The target is a bacterial YdeI/OmpD-associated family protein.

Target sequence: MPGNVKAALAKRELMETFRARPDYQQNDYLKWIALAVGPAAKDKRLQQMLEELETGGLFKGEPWTPPTPVTRATSKP

Starting antibody Fv, numbered sequentially along each chain: VH: QVQLVESGGVVVQPGGSLRLSCAASGFALSDYAMHWVRQAPGKGLEWVSLIKAVSGKAHYSDSVKGRFTISRDNSKNSLYLQMNSLRTEDTALYYCAKLTITRFIPNTNHAWGQGTLVTVSS VL: QSVLTQPPSASGTPGQRVTISCSGSSANIGTGNINWYQHLPGTAPKLLIYSHDKRPSGVPDRFSGSKSGTSASLAISGLQSEDEADYYCAATSSTRLLVFGGGTKLTVL

In silico complex, binder last:
């Protein structure tokens, strides 16, 4: 994880929320931010990830919900 | 089909305590950031508290820090506001809300309850 | 005191265009994340505008939003009597906490 992404997650208290996402989303977010060309584009993607983690129910602009309920909202490794 | 229903608002004396409840249906409450927002008589909307999606970390306005505690019970799909050391200025209609403020989400799903009235009076 | 400043009142006649301002700072409106809410007494608040200029499904296109620098504006064209309500701008603060404007009471004359 890049240091600036780690710092941003920590500052907004979203690290636990990020790590609760499925592994494919964690990897895809980091890759998506890294592949952006230039500092402004990287920051735009970083801010979008942070807003989606803050809000809930979204992944890279698309609706997403955790798999079915009961104990799944607490299934953080 | 998303619904939020607040309850627990009553008349209470200054210095007293009260717990508000908000029952959610149509979504898993812990998957979203949840808010309490209040409106004092003749006043505007005031943000009170937030519990973050997933992590459950809580944040409070300066006017209620140290007196109010937001919490949730995932098994009951319910949000709570524990209010202690109540003051007359806490008199308000209290809303439970699922809401976002973002520039990247073209389709936002917002929900507000109808509110529960808390009156702090001697 | 609110960090988002709205006029306390506004008025217009049916068919007119009315604008409601919301003044903030670089720490809130400057980030671009502004919502507008309509609040009819006795009901729950309703989202009118998100992301400063976007309408959710079901909101008439006579409601529009804009932003310039650290100020936002809600415009209501073709004013109707049912538009008489309180209107709030909302943003996140520099600490990412929710902030409401003081609200504007719109009267339709």
């Amino acid at each position: 994880m890049p240091g600036n992404v780690k710092a941003a997650l920590a500052k907004r208290e979203l690290m636990e929320t990020f790590r609760a996402r499925p592994d494919y989303q964690q990897n895809d977010y980091l890759k998506w931010i890294a592949l952006a060309v230039g500092p402004a584009a990287k920051d735009k993607r970083l801010q979008q990830m942070l807003e989606e983690l803050e809000t809930g129910g979204l992944f890279k602009g698309e609706p997403w919900t955790p798999p079915t309920p009961v104990t799944r909202a607490t299934s953080k490794p | 089909q998303v619904q939020l229903v607040e309850s627990g608002g009553v008349v209470v004396q200054p210095g007293g305590s009260l717990r508000l409840s908000c029952a959610a249906s149509g979504f898993a409450l812990s998957d979203y950031a949840m808010h309490w927002v209040r409106q004092a008589p003749g006043k505007g909307l005031e943000w009170v508290s937030l519990i973050k999606a997933v992590s459950g970390k809580a944040h409070y306005s300066d006017s209620v820090k140290g007196r109010f505690t937001i919490s949730r019970d995932n098994s009951k799909n319910s949000l709570y506001l524990q209010m202690n050391s109540l003051r007359t200025e806490d008199t308000a209609l209290y809303y439970c809300a699922k809401l976002t403020i973002t520039r990247f989400i073209p389709n936002t799903n917002h929900a507000w309850g109808q509110g529960t009235l808390v009156t702090v009076s001697s | 005191q609110s960090v988002l400043t709205q006029p306390p009142s506004a008025s217009g006649t049916p068919g007119q265009r009315v604008t409601i301002s919301c003044s903030g700072s670089s720490a809130n409106i400057g980030t671009g994340n502004i919502n507008w809410y309509q609040h009819l007494p006795g009901t729950a608040p309703k989202l009118l505008i998100y992301s400063h200029d976007k309408r959710p499904s079901g909101v008439p296109d006579r409601f529009s939003g804009s932003k310039s620098g650290t100020s936002a504006s809600l415009a209501i064209s073709g004013l109707q009597s049912e538009d008489e309500a309180d209107y709030y701008c909302a943003a996140t603060s520099s600490t990412r906490l929710l902030v409401f404007g003081g609200g504007t009471k719109l009267t339709v004359l």

Nothing here has been assayed: the structures and all effects on binding are a model's predictions.

The first mutant is heavy K57→H, in CDR-H2, where the lysine packs against target E13. It ranks about level with the starting design, which remains the baseline. The histidine keeps the packing and adds a hydrogen bond to E13, suggesting that a neutral polar group can stand in for lysine here.

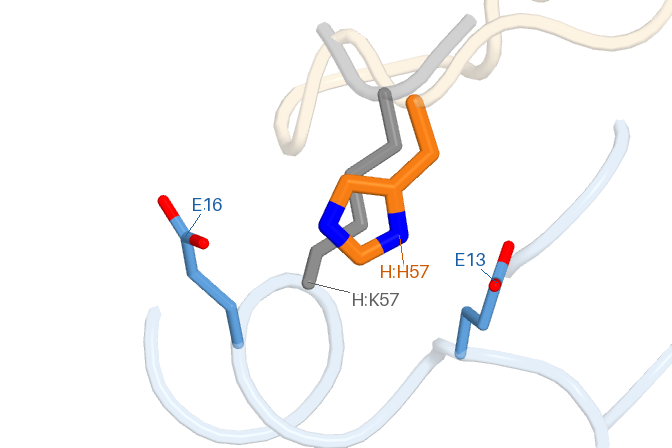
Heavy K57→H beside target E13 and E16, with the old side chain gray, the new one orange and target residues blue. These views use one predicted model apiece and draw its polar contacts as dashes; the discussion ignores those that don't recur across predictions.

Heavy R103→K alters a CDR-H3 residue that meets target E51 through a backbone hydrogen bond. The ranking is essentially unchanged, and the arginine stays. Lysine preserves both that bond and the positive charge, which probably explains why the exchange matters so little.

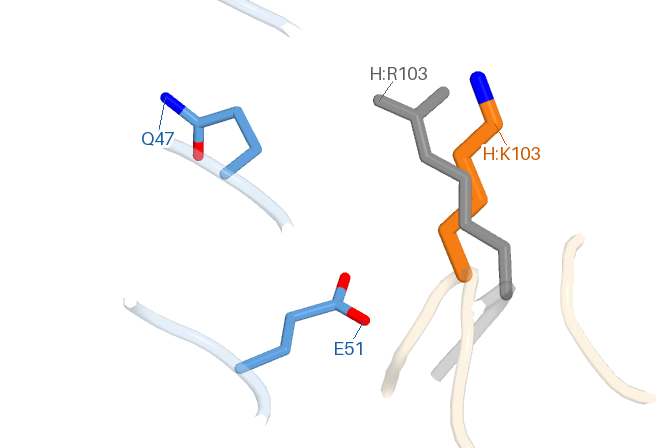
Heavy R103→K with target Q47 and E51.

Heavy Y32→D/T102→I replaces a CDR-H1 tyrosine lying against target G56 and G57 and a CDR-H3 threonine packed on target E51. This mutant is predicted to bind worse, and the model cannot place it reliably. Aspartate gives up a broad ring and brings negative charge toward an acidic region, while isoleucine removes a hydroxyl beside a glutamate. Either could be responsible.

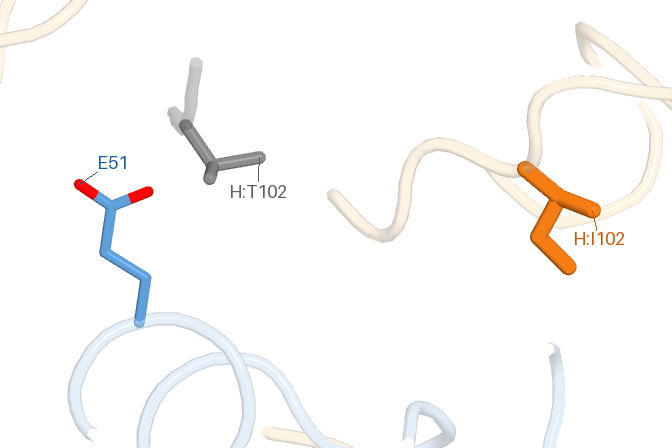
Heavy T102→I laid onto the earlier design's pose, next to target E51.

In heavy R103→S/I105→L, the arginine has its backbone bond to target E51 and the isoleucine rests on target L58. The pair ranks lower, with no dependable binding arrangement. Losing the positive charge or the branching of isoleucine might unsettle CDR-H3, but the two effects cannot be separated.

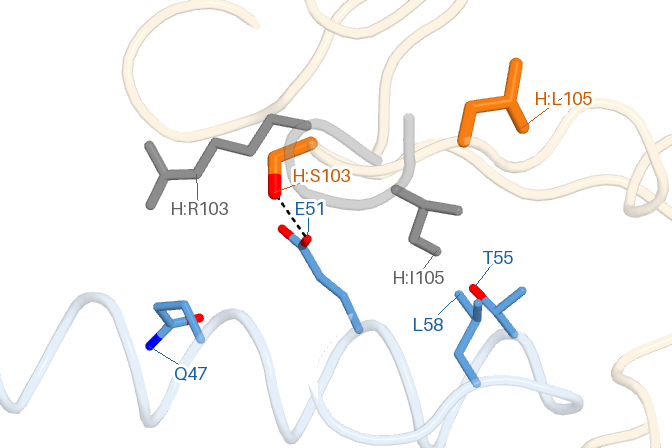
Heavy R103→S/I105→L with target Q47, E51, T55 and L58.

Heavy Y32→F/K57→G removes the hydroxyl from the ring on target G56 and G57, along with the side chain touching target E13. It ranks much like the baseline and is not carried forward. The antibody docks differently, however: heavy F32 lies against target R12 and E13, and heavy G57 has no consistent partner. The tie therefore says little about either replacement in the original pose.

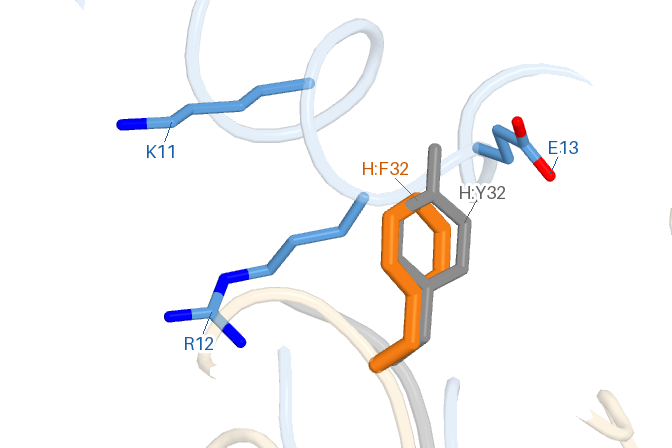
Heavy Y32→F near target K11, R12 and E13, with the old binder laid onto the new pose.

Heavy S55→G/K57→T changes two CDR-H2 residues, a serine that grazes target E13, E16 and T17 and the lysine on E13. Predicted binding is worse, and the pose is uncertain. Glycine may loosen the loop, and threonine may be too short to reach E13, though glycine at heavy 57 brings no drop in the preceding mutant.

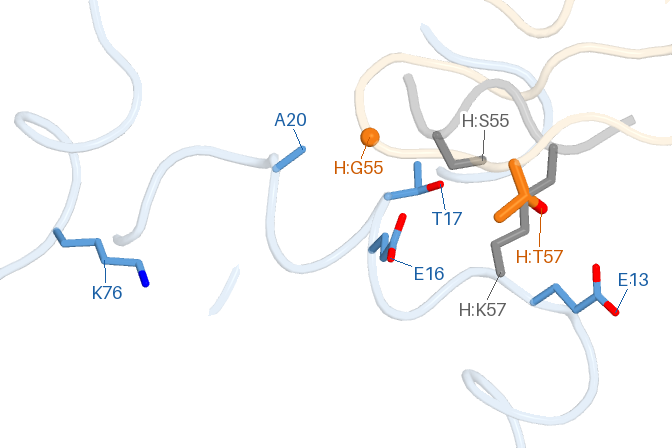
Heavy S55→G/K57→T with target E13, E16, T17, A20 and K76.

Heavy L50→E/F104→G replaces a leucine just within reach of target E54 and a CDR-H3 phenylalanine lying along a target helix at K44, Q47, Q48 and E51. The mutant ranks lower and yields no trustworthy pose. Glycine strips away the ring's packing surface, and the new glutamate could repel E54, so both are plausible causes.

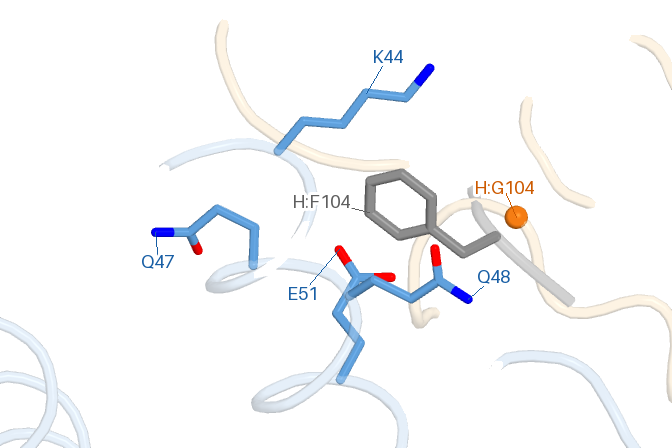
Heavy F104→G laid onto the earlier design's pose, with target K44, Q47, Q48 and E51.

Heavy D31→N turns an acid into an amide in CDR-H1, where the aspartate packs on target P66. It is predicted to bind far better and becomes the baseline. The asparagine still touches P66, but the pose shifts and heavy T100 gains a hydrogen bond to target T55. Since the two side chains are nearly the same size, the likely benefit is shedding a negative charge near a glutamate-rich surface.

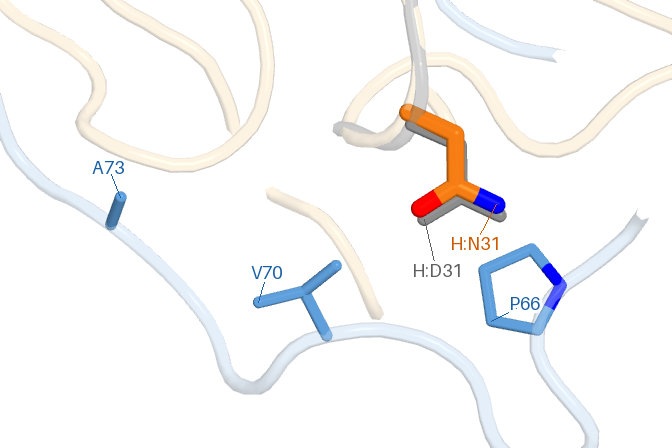
Heavy D31→N with target P66, V70 and A73.

Heavy A33→I/F104→Y is made on this baseline, where the alanine only brushes target E54 and T55. The phenylalanine covers target K44, Q47, Q48 and E51, and its backbone bonds to E51. The mutant ranks far higher, and both replacements are carried forward. Heavy I33 packs on E54 and T55 and forms a backbone-to-backbone hydrogen bond with T55, while heavy Y104 keeps the phenylalanine's contacts. Better filling at heavy 33 is the more visible explanation, but the tyrosine's hydroxyl may also suit its polar surroundings, and neither is tested alone.

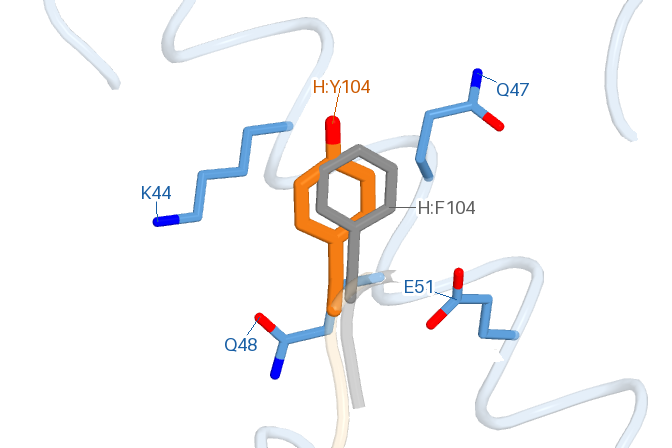
Heavy F104→Y against target K44, Q47, Q48 and E51.

Heavy T102→N puts an amide in place of the threonine packed on target E51. This ranks below the baseline, even though the asparagine keeps that contact and adds a hydrogen bond to target T55. The contacts do not explain the loss; perhaps the branched threonine supports the loop's shape better.

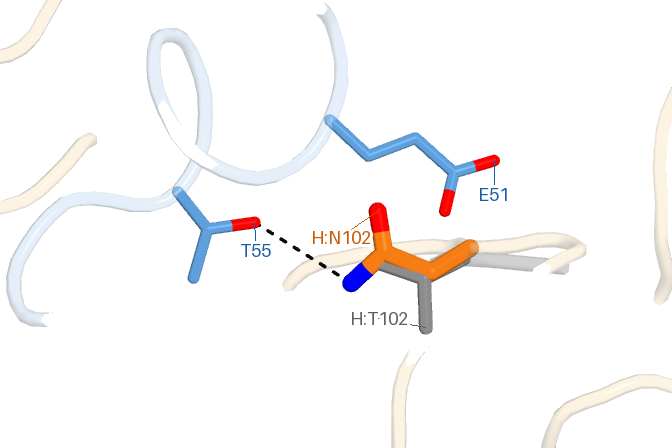
Heavy T102→N with target E51 and T55.

Heavy S30→G/I105→P pairs a CDR-H1 serine that has no regular target contact with an isoleucine that now packs on target Q48, E51, E52 and L58 and bonds to E51 through its backbone. Predicted binding is far worse. The pose moves, neither new residue holds a contact, and heavy Y104 loses its packing on Q47 and E51 and its backbone bond to E51. A new salt bridge from heavy R103 to E51 does not compensate. Proline lacks an amide hydrogen and restricts the backbone, so it could well disrupt this stretch of CDR-H3.

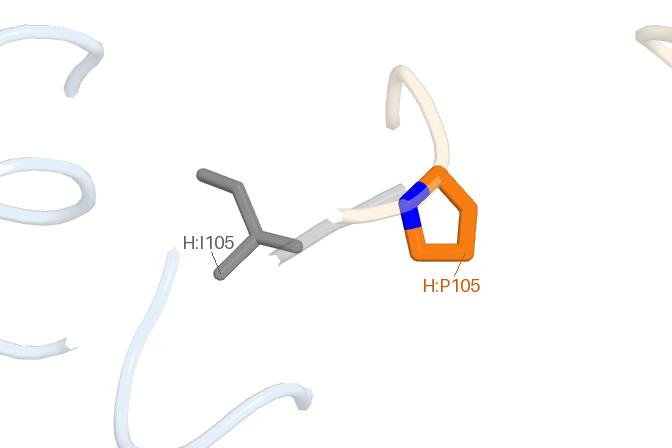
Heavy I105→P with the old binder laid onto the new pose and no target residue close enough to draw.

Heavy Y32→H/light R96→E changes the ring on target G56 and G57 and a CDR-L3 arginine that packs on target R12 despite their like charges. The combination ranks lower. The histidine hydrogen-bonds to the backbone of target T55 and keeps G56 but not G57. Heavy T100 gains packing on target E54, while heavy I105 leaves target L58. Light E96 sits near E54 instead of pairing with R12, so the reversal appears to trade one repulsion for another, although the smaller ring may share the cost.

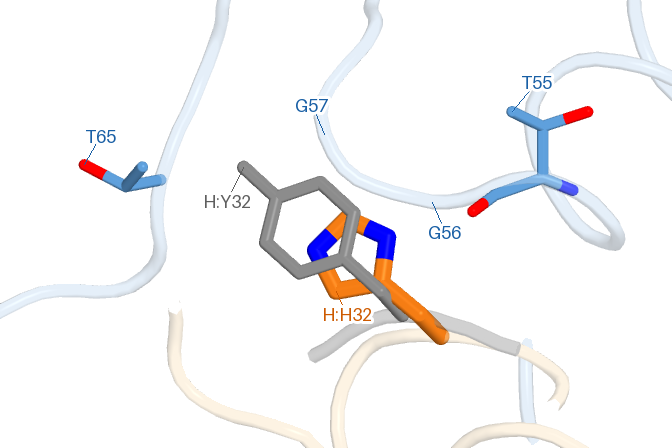
Heavy Y32→H with target T55, G56, G57 and T65.

Heavy S55→L/T100→L replaces a serine now packed on target E16 and a CDR-H3 threonine that touches and hydrogen-bonds to target T55. The mutant falls far below the baseline in rank. Each leucine keeps the packing, but the bond to T55 disappears, as do the contact of heavy V54 with target T17 and the backbone bond of heavy I105 to target E51. Heavy K52 and A53 gain contacts with target E54. The extra bulk may be pushing neighboring residues out of position.

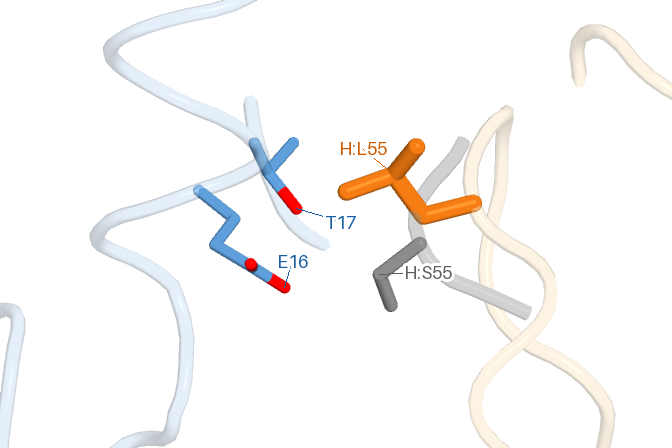
Heavy S55→L with target E16 and T17.

Heavy Y32→T/R103→L exchanges the tyrosine on target G56 and G57 and the arginine whose backbone bonds to target E51. It is predicted to bind much worse. The leucine retains the backbone bond, but the threonine leaves the glycines and only skims target E54 and T55. Heavy K57 loses a salt bridge to target E13, while heavy I33 and V54 gain contacts. Uncovering the glycines and removing a positive charge near E51 could both contribute.

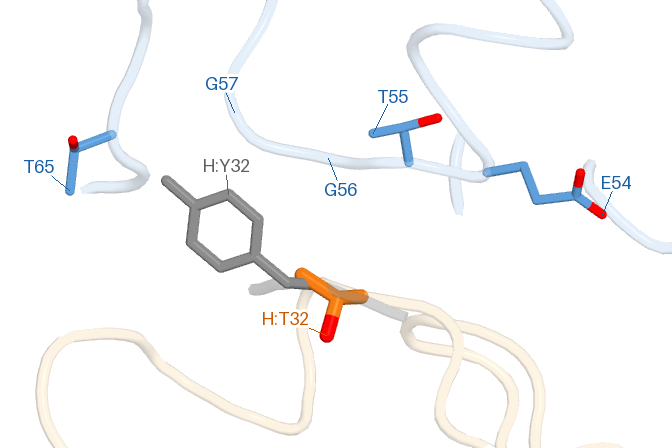
Heavy Y32→T with target E54, T55, G56, G57 and T65.

Heavy S30→G alone removes a side chain that makes no lasting contact with the target. Its rank is about the same, and the serine is retained. The glycine has no steady partner either, which points to the proline as the main cause of the large loss in heavy S30→G/I105→P.

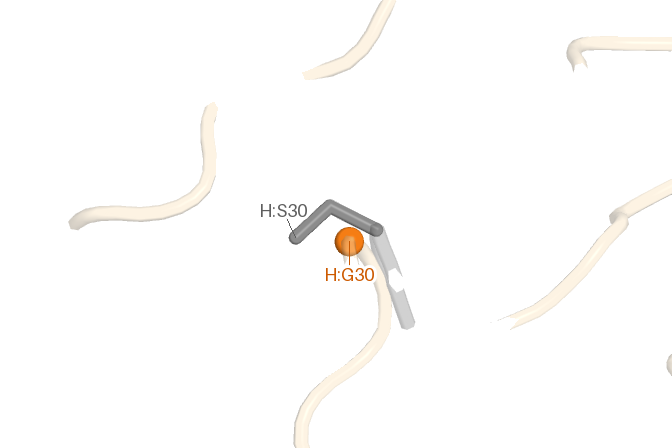
Heavy S30→G, with no target residue near enough to draw.

In heavy S55→N/Y104→R, the serine touches target E16, and the tyrosine spans target K44, Q47, Q48 and E51 with a backbone bond to E51. The mutant ranks far lower, and no reliable pose emerges. A flexible, charged arginine may be a poor substitute for a flat ring, especially near K44, but the asparagine cannot be ruled out.

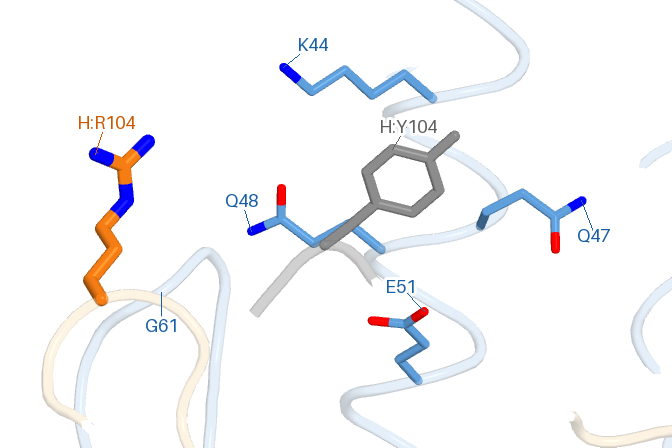
Heavy Y104→R laid onto the earlier design's pose, with target K44, Q47, Q48, E51 and G61.

Heavy K52→R changes a CDR-H2 lysine that hydrogen-bonds to the backbone of target R12, packs on target E13 and forms a salt bridge with target E54. The prediction is for far worse binding. Arginine keeps the bond and the bridge and also reaches the E13 backbone, while heavy A53 and light R96 gain interactions with E54. However, heavy I33 loses its packing on E54, heavy H59 its hydrogen bond to E13, and heavy I105 its packing on target E51. The larger charged group seems to fit at its neighbors' expense.

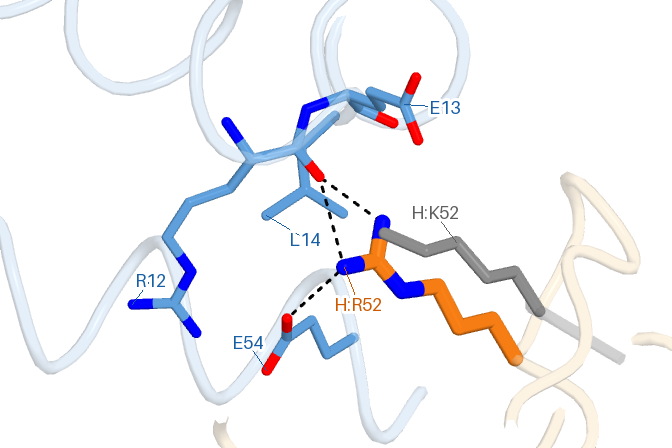
Heavy K52→R with target R12, E13, L14 and E54.

Heavy A53→I/T100→A replaces a CDR-H2 alanine at the fringe of target T17, L53 and E54, and the threonine that packs on and hydrogen-bonds to target T55. It ranks higher and becomes the baseline. Heavy I53 packs on T17 and makes a backbone hydrogen bond to it, while heavy A100 still touches T55 without the bond. Heavy V54 extends onto target E16 and A20, and heavy N31 reaches target T65. Filling one space while trimming another may let the antibody sit closer, though the credit cannot be divided.

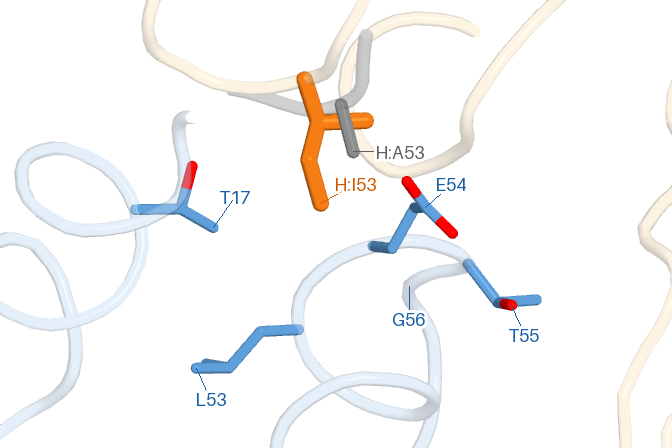
Heavy A53→I with target T17, L53, E54, T55 and G56.

The best design overall carries heavy D31→N/A33→I/A53→I/T100→A/F104→Y. It has a confidently modelled interface and is predicted to bind far better than the starting antibody.

Final sequence: VH: QVQLVESGGVVVQPGGSLRLSCAASGFALSNYIMHWVRQAPGKGLEWVSLIKIVSGKAHYSDSVKGRFTISRDNSKNSLYLQMNSLRTEDTALYYCAKLAITRYIPNTNHAWGQGTLVTVSS VL: QSVLTQPPSASGTPGQRVTISCSGSSANIGTGNINWYQHLPGTAPKLLIYSHDKRPSGVPDRFSGSKSGTSASLAISGLQSEDEADYYCAATSSTRLLVFGGGTKLTVL

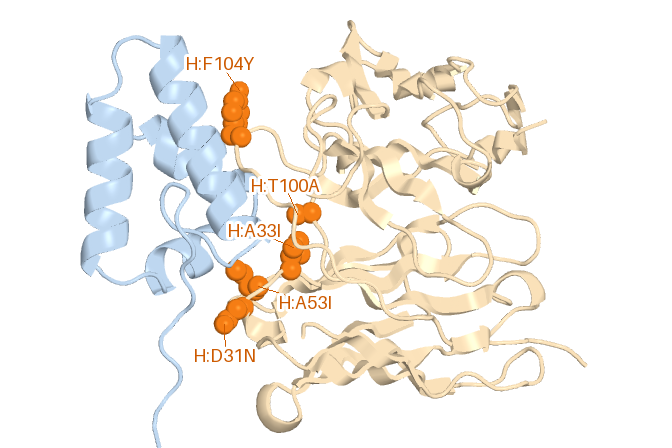
The whole final complex, with the target pale blue, the binder pale orange and side chains that differ from the start as orange spheres.

The predictions favor a binder that grips the target helix running through K44 to T55 and the loop beyond it. In CDR-H3, that means an aromatic ring at heavy 104, isoleucine at heavy 105, threonine at heavy 102, and a backbone free to hydrogen-bond to target E51. Arginine and lysine serve equally at heavy 103, and a small residue suits heavy 100. In CDR-H1, they favor a neutral amide at heavy 31 and a large ring at heavy 32 over target G56 and G57. Isoleucines at heavy 33 and 53 pack on target E54 and T55 and on target T17, respectively, although each was tested only with a second replacement.

Around target R12, E13 and E54, the preference is for lysine specifically at heavy 52, supported by heavy K57 and H59 on E13. The clearest things to avoid are aspartate at heavy 31, arginine at heavy 52, asparagine at heavy 102 and proline at heavy 105. Paired replacements also argue, less firmly, against adding acids near the target's glutamates, removing either aromatic ring, or enlarging heavy 55 and 100. An extra hydrogen bond or salt bridge does not by itself improve predicted binding here, particularly when neighboring contacts are lost.